# Designing a nanobody against a DUF995 protein

The target is a DUF995 domain-containing protein from Gammaproteobacteria, and the sequence used here may be just one domain of it. Its binding site lies mostly on strands rich in aromatic side chains, with neighbouring loops that carry charged residues.

Target sequence: MLTLNAKKSVYLTLAAAVTSAALLVSGAANANSAPSAQEISDAVSDHSYQGSMSEPNSGFNEYYAPDGTIHGKGYTGEWTTRAGEMCFAYGEGPTCYGVSLDGPSMVLRMDGEIKGSGMLIPGNTVK

The binder is a 122-residue nanobody (VHH), whose variable loops are called CDR1, CDR2 and CDR3.

Starting design: EVQLQASGGGFVQPGGSLRLSCAASGSFSDFDIVGWFRQAPGKEREFVSAILVNFLGISYYADSVKGRFTISRDNSKNTVYLQMNSLRAEDTATYYCAPAENLRSRSTLDYWGQGTQVTVSS

Predicted structure:
């Protein structure tokens, strides 16, 4: 295990602290706070987002592929995440929205206003 | 079959404004994207602007119209609008609305509404 690189090779002491941190990650209180980029990515990757906007007849359905692409009926785009936000690009962009996750439910906000609300469904429901 | 009908064209002086309408005969639920396209005599039809009617209302513009044209929707009326400001002679064309396959793709004429003429001349 020892490397011949004498620099910092022995910060194996890192291992001693690792075990405690894993237990704290279950901080369920994060449900109402901004989720991490990884939490959003895990929730949306290989899922379809189906829901409605505030307007009548404004339903939507799009799939978020693991490679960062969006697949809709008759269109494509790219998705990315960052702390607290999901970003969407459909030729131009990106446009980023604040994300709230609650189980399979996802709400998208801009400037505190809900812009979309829907369910994350495993797999590609866009046909 | 849902059909799209463009209207609201006319004659206007340079620097003037017009608002075009694209009315659907039914619900937009059969579309995700509605686009505006234009064709001047002797030229190919070109993309002007598009809007996602089924998602967050994200809109897109050709570089030649950015900052002057605004696309919007009213899904309760099954209508998409193109507000055209600061019009120039180069904007003279027949304007069409149609379902778009992507943001810059043409659609078949089967989904195009009747075109509406916009003429910008002093």
């Amino acid at each position: 295990m020892l490397t011949l690189n004498a620099k910092k090779s022995v910060y194996l002491t890192l291992a001693a602290a690792v075990t405690s941190a894993a237990l704290l990650v279950s901080g369920a209180a994060n449900a109402n706070s901004a989720p991490s980029a990884q939490e959003i990515s895990d929730a949306v990757s290989d899922h379809s987002y189906q829901g409605s906007m505030s307007e009548p007849n404004s339903g939507f359905n799009e799939y978020y592929a693991p490679d960062g692409t969006i697949h809709g009926k008759g269109y494509t785009g790219e998705w990315t995440t960052r702390a607290g936000e999901m970003c969407f690009a459909y030729g131009e962009g990106p446009t980023c929205y604040g994300v709230s996750l609650d189980g399979p439910s996802m709400v998208l906000r801009m400037d505190g206003e809900i812009k979309g609300s829907g369910m994350l469904i495993p797999g590609n429901t866009v046909k | 079959e849902v059909q799209l009908q463009a209207s609201g064209g006319g004659f206007v002086q340079p620097g003037g404004s017009l608002r075009l309408s694209c009315a659907a005969s039914g619900s937009f639920s059969d579309f995700d994207i509605v686009g505006w396209f234009r064709q001047a005599p002797g030229k190919e039809r070109e993309f002007v602007s598009a809007i996602l009617v089924n998602f967050l209302g994200i809109s897109y513009y050709a570089d030649s119209v950015k900052g002057r044209f605004t696309i919007s929707r009213d899904n309760s009326k099954n209508t998409v609008y193109l507000q055209m400001n600061s019009l120039r002679a180069e904007d003279t064309a027949t304007y069409y609305c149609a379902p778009a396959e992507n943001l810059r793709s043409r659609s078949t004429l089967d989904y195009w509404g009747q075109g509406t003429q916009v003429t910008v001349s002093s």

Residues are numbered sequentially along each chain, without a standard antibody scheme. Every structure and every effect on binding described here comes from computation rather than experiment. Each variant is built from the best design so far and compared with it.

## The contacts around the target's Tyr75 and Tyr90

The first variant, D32S in CDR1, is predicted to bind more tightly. The binder's Asp32 lies against the target's Lys73 and Tyr75 and hydrogen-bonds to the Lys73 backbone, whereas serine keeps only the Tyr75 contact. Giving up a hydrogen bond may pay because a partly buried carboxylate is costly to strip of water. Ser32 is carried forward.

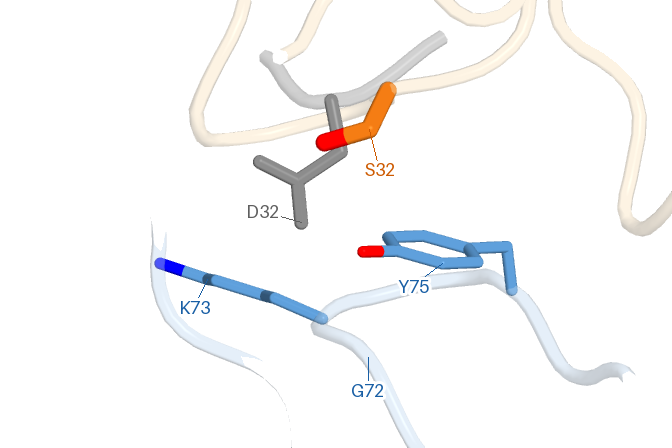
D32S is shown near the target's Gly72, Lys73 and Tyr75, with the old side chain in gray, the new one in orange and target residues in blue. Here and below, any dashes link polar atoms that lie close in one sampled model; the text follows the consensus of the predictions, so the two can differ.

With I58Y in CDR2, computed binding goes down. The binder's Ile58 nestles against the target's Tyr90, Thr95 and Tyr97, but the tyrosine variant cannot be placed reliably on the target. A long, rigid ring may not fit a space that suits a compact aliphatic group. Ile58 stays.

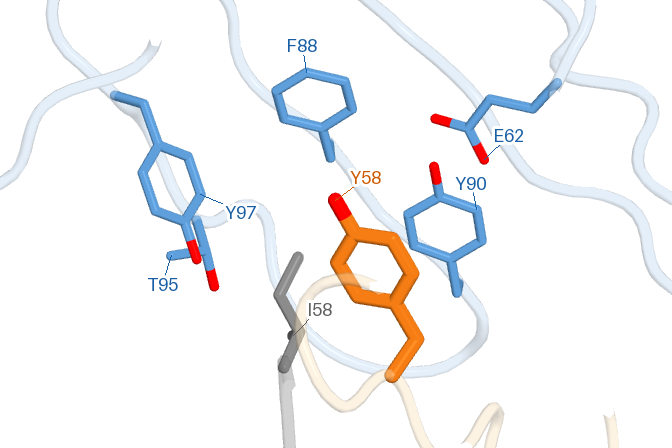
I58Y is shown with the target's Glu62, Phe88, Tyr90, Thr95 and Tyr97.

L103N, in CDR3, is a predicted loss. The binder's Leu103 rests on the target's Tyr90, and their backbones share a hydrogen bond. Asparagine holds no lasting contact with the target. New hydrogen bonds from the binder's Tyr60 and Asn102 apparently do not compensate, and its Ile33 also leaves the target's Tyr75. Leucine is kept.

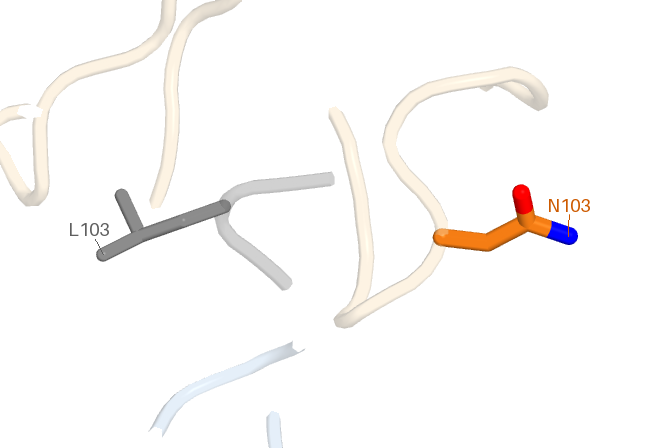
L103N is shown with the old binder laid onto the new pose and no target residue near enough to draw.

## The CDR2 tip and the CDR3 backbone

Combining L56F with L103H gives a large predicted loss. The binder's Leu56 normally sits among the target's Phe88, Tyr97 and Lys115, while Leu103 meets Tyr90. With rings replacing both leucines, no dependable binding arrangement emerges. This variant alone cannot divide the blame, and neither swap is kept.

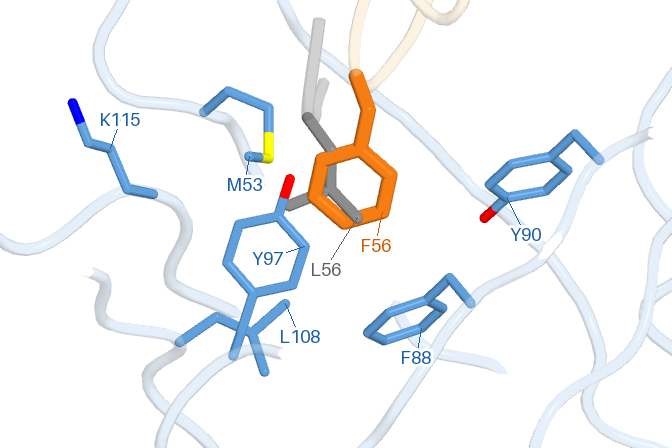
L56F is shown with the target's Met53, Phe88, Tyr90, Tyr97, Leu108 and Lys115.

The L56I variant is predicted to bind more weakly. Isoleucine still reaches the target's Tyr97 and Lys115, but trades Phe88 for Met53. The two isomers are similarly hydrophobic, so shape is the likely cause: isoleucine branches closer to the backbone and fills the space differently. Leu56 remains.

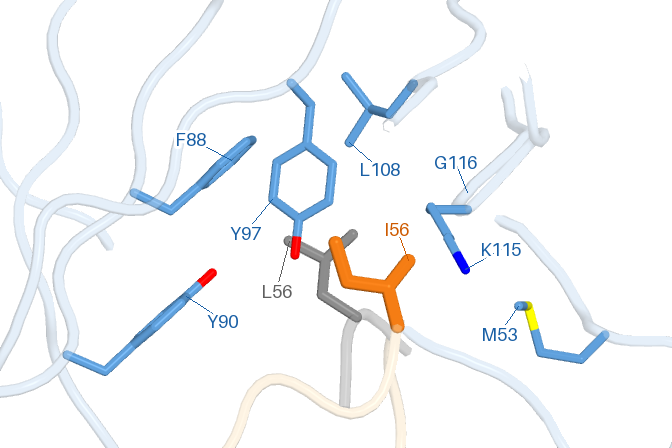
L56I is shown with the target's Met53, Phe88, Tyr90, Tyr97, Leu108, Lys115 and Gly116.

Computed binding falls steeply with F55V. The binder's Phe55 lays its ring against the target's Tyr49, Phe60 and Glu62, and with valine the nanobody's position becomes uncertain. Valine is nonpolar too, but probably too short to span this aromatic patch. The swap is dropped.

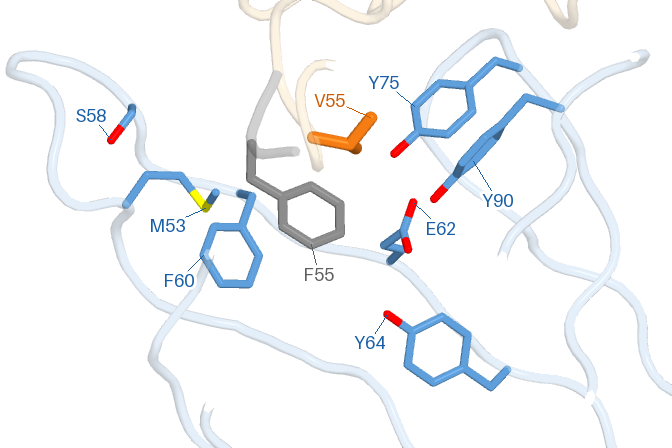
F55V is shown laid onto the earlier design's pose, with the target's Met53, Ser58, Phe60, Glu62, Tyr64, Tyr75 and Tyr90.

E101R in CDR3 is predicted to be harmless, though no real improvement. Both glutamate and arginine make a backbone-to-backbone hydrogen bond with the target's Thr76. That bond needs no particular side chain, which plausibly explains why reversing the charge matters so little. The best design so far keeps Glu101.

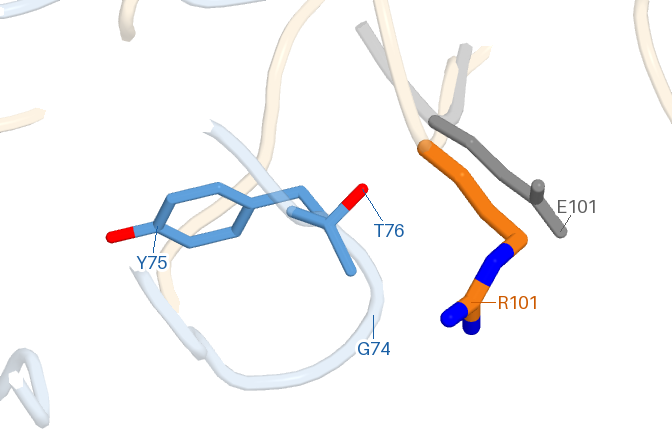
E101R is shown with the target's Gly74, Tyr75 and Thr76.

A variant carrying F55I, L56I and I58V ranks far lower. The original trio covers a target surface running from Tyr49 and Phe60 through Phe88 to Tyr90 and Tyr97, and the replacements yield no trustworthy pose. Their effects cannot be separated here, although L56I and the removal of the Phe55 ring have each been predicted to hurt. Hydrophobic character alone seems insufficient, and all three swaps are discarded.

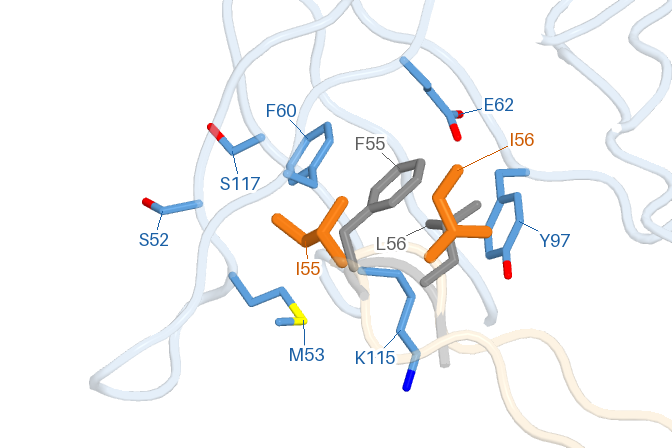
F55I and L56I are shown with the target's Ser52, Met53, Phe60, Glu62, Tyr97, Lys115 and Ser117.

On its own, L56F is predicted to be harmful. Phenylalanine retains the target's Lys115 but loses Phe88 and Tyr97. The whole pose shifts, and the binder's Ile58 also parts from Tyr97, suggesting that the ring does not fit where leucine does. The drop is smaller than for the earlier pair, so L103H probably added to that loss. Leu56 again stays.

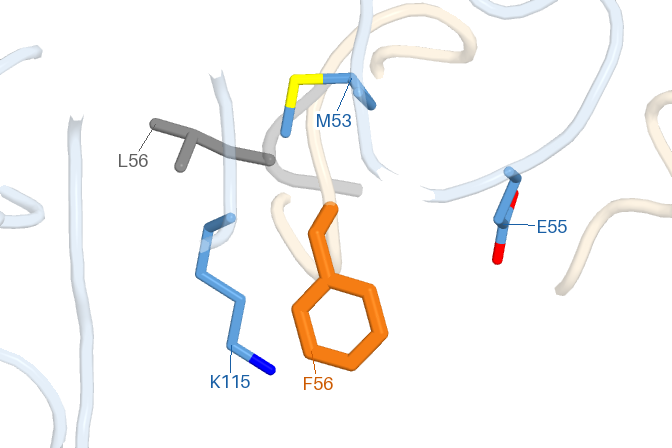
L56F is shown with the old binder laid onto the new pose, near the target's Met53, Glu55 and Lys115.

## The Lys73 and Tyr75 edge

D30Y in CDR1 lowers computed binding. The binder's Asp30 forms a salt bridge with the target's Lys73, which neutral tyrosine cannot reproduce, and the modelled complex is no longer well defined. This charge pair may help position the loop, so Asp30 is retained.

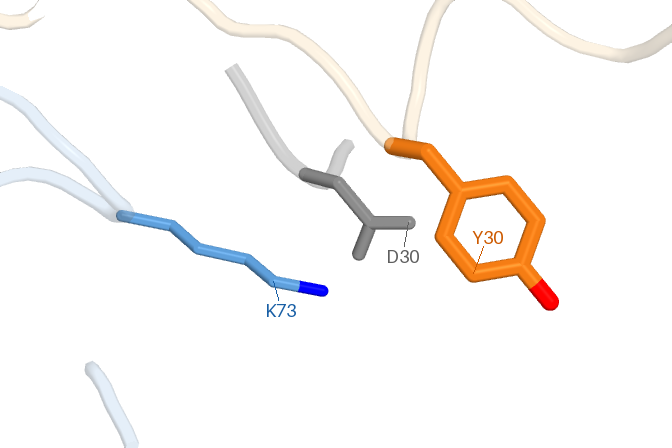
D30Y is shown with the target's Lys73.

L52V in CDR2 is a predicted gain. Leucine touches the target's Tyr75 and Tyr90, while valine touches only Tyr90. Nearby, the binder's Asn54 gains hydrogen bonds to the target's Glu62 and Tyr90, and its Phe55 exchanges Glu62 for Gly116, although Leu103 loses its backbone bond to Tyr90. The smaller side chain may let CDR2 settle more comfortably. Val52 joins the best design so far.

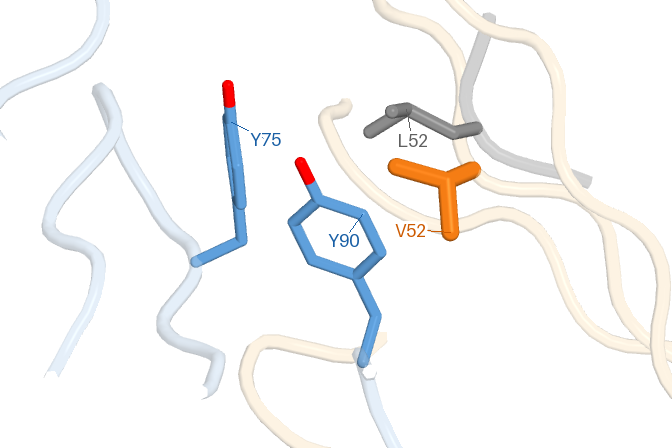
L52V is shown with the target's Tyr75 and Tyr90.

Together, S29D, S32G and E101L are predicted to bind much more tightly. The binder's Asp29, like the serine before it, only grazes the target's Lys73. Gly32 gives up serine's firmer contact with Tyr75 and just brushes Lys73, Gly74 and Tyr75. Leu101 keeps the backbone bond to Thr76 and now leans on the Tyr75 ring.

Farther away, the binder's Phe55 picks up the target's Glu62 and Phe88 but leaves Leu108, Leu56 reaches Met53, and the Asn54 hydrogen bonds disappear. Covering Tyr75 with leucine while clearing room at position 32 is a plausible explanation, but no swap can be credited individually. All three are carried forward.

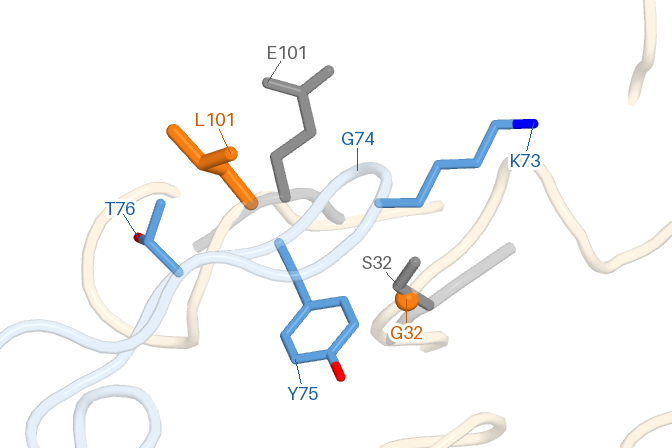
E101L and S32G are shown with the target's Lys73, Gly74, Tyr75 and Thr76.

## Where CDR3 and CDR2 meet the strands and loops

The L103S variant ranks lower. In the best design so far, Leu103 has regained its backbone bond to the target's Tyr90 and lies along Gly91 and Glu92. Serine preserves that bond and adds hydrogen bonds to the backbones of Tyr90 and Glu92. However, the binder's Asn102 loses its hydrogen bond to the target's Thr76, and its Arg104 loses a salt bridge with Glu78. As with asparagine, a polar residue seems a poor substitute for leucine's nonpolar bulk, so Leu103 stays.

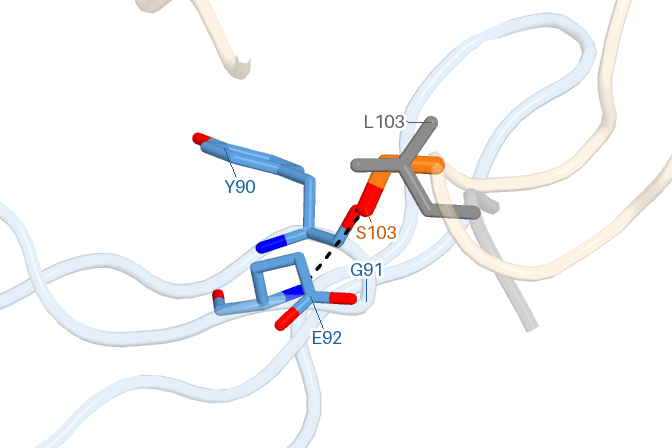
L103S is shown with the target's Tyr90, Gly91 and Glu92.

F55E is predicted to be very harmful. The binder's Phe55 now contacts the target's Tyr49, Phe60, Glu62 and Phe88, and the glutamate variant finds no convincing placement. As with valine, losing the ring is the likely problem, perhaps compounded by a negative charge near Glu62. Phe55 is kept.

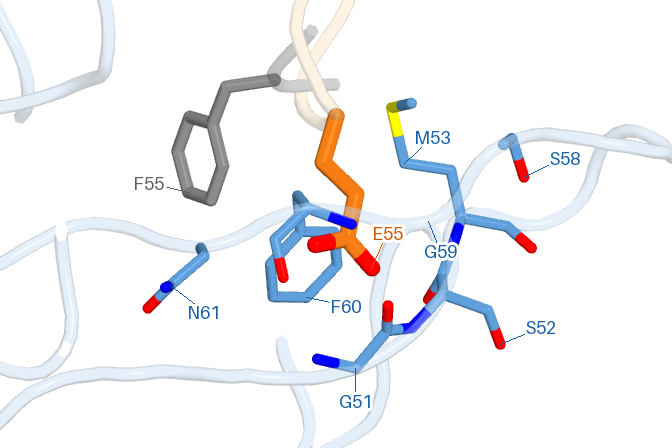
F55E is shown laid onto the earlier design's pose, with the target's Gly51, Ser52, Met53, Ser58, Gly59, Phe60 and Asn61.

With G57H in CDR2 and A100L in CDR3, computed binding goes up. Both positions remain peripheral: His57 skims the target's Tyr97 as well as Met53, and Leu100 skims Tyr75 as well as Gly74. Elsewhere, the binder's Ile33 gains the target's Tyr90 and its Leu56 gains Phe60 and Leu108, while its Arg73 loses contact with Met53 and a salt bridge to Glu55. The benefit may be indirect and cannot be assigned to either swap. Both are kept.

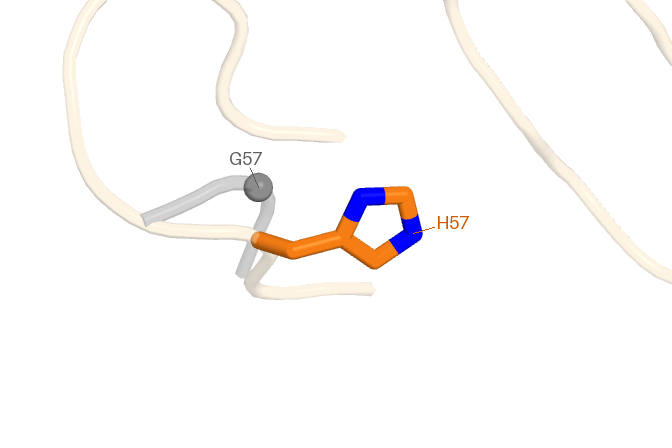
G57H is shown with no target residue close enough to draw.

## The assembled interface

This last variant is the best overall. It differs from the start by S29D, D32G, L52V, G57H, A100L and E101L, is predicted to bind far more tightly, and has a confidently modelled interface.

Final design: EVQLQASGGGFVQPGGSLRLSCAASGSFDDFGIVGWFRQAPGKEREFVSAIVVNFLHISYYADSVKGRFTISRDNSKNTVYLQMNSLRAEDTATYYCAPLLNLRSRSTLDYWGQGTQVTVSS

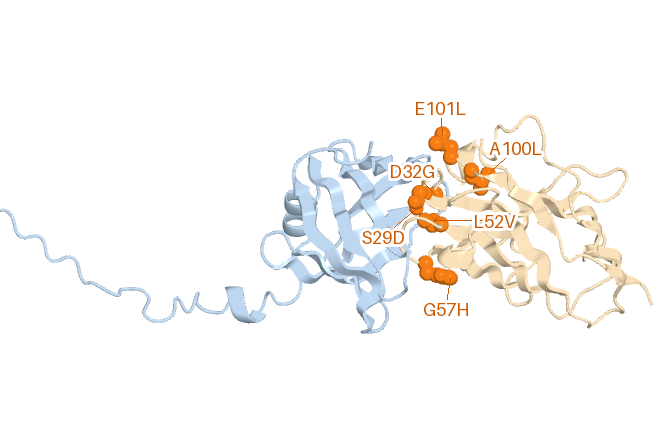
The whole final complex is shown with the target in pale blue, the binder in pale orange and side chains that differ from the start as orange spheres.

## What this target wants from a binder

The predictions favor a closely fitted nonpolar CDR2. The binder's position 55 wants an aromatic ring against the target's Tyr49, Phe60, Glu62 and Phe88. Position 56 prefers leucine near Tyr97 and Lys115, position 58 suits isoleucine beside Tyr90, and position 52 does better with valine than leucine.

In CDR3, they favor backbone hydrogen bonds from positions 101 and 103 to the target's Thr76 and Tyr90, with leucine at both, although Leu101 is supported only in combination. The binder's Asn102 and Arg104 add polar links to Thr76 and Glu78. In CDR1, they favor an acid at position 30 for the target's Lys73 and a small, uncharged residue at 32.

The changes to avoid, by these predictions, are a smaller or charged side chain at 55, isoleucine at 56, a ring at 30, 56 or 58, and a polar residue at 103, even one that adds hydrogen bonds.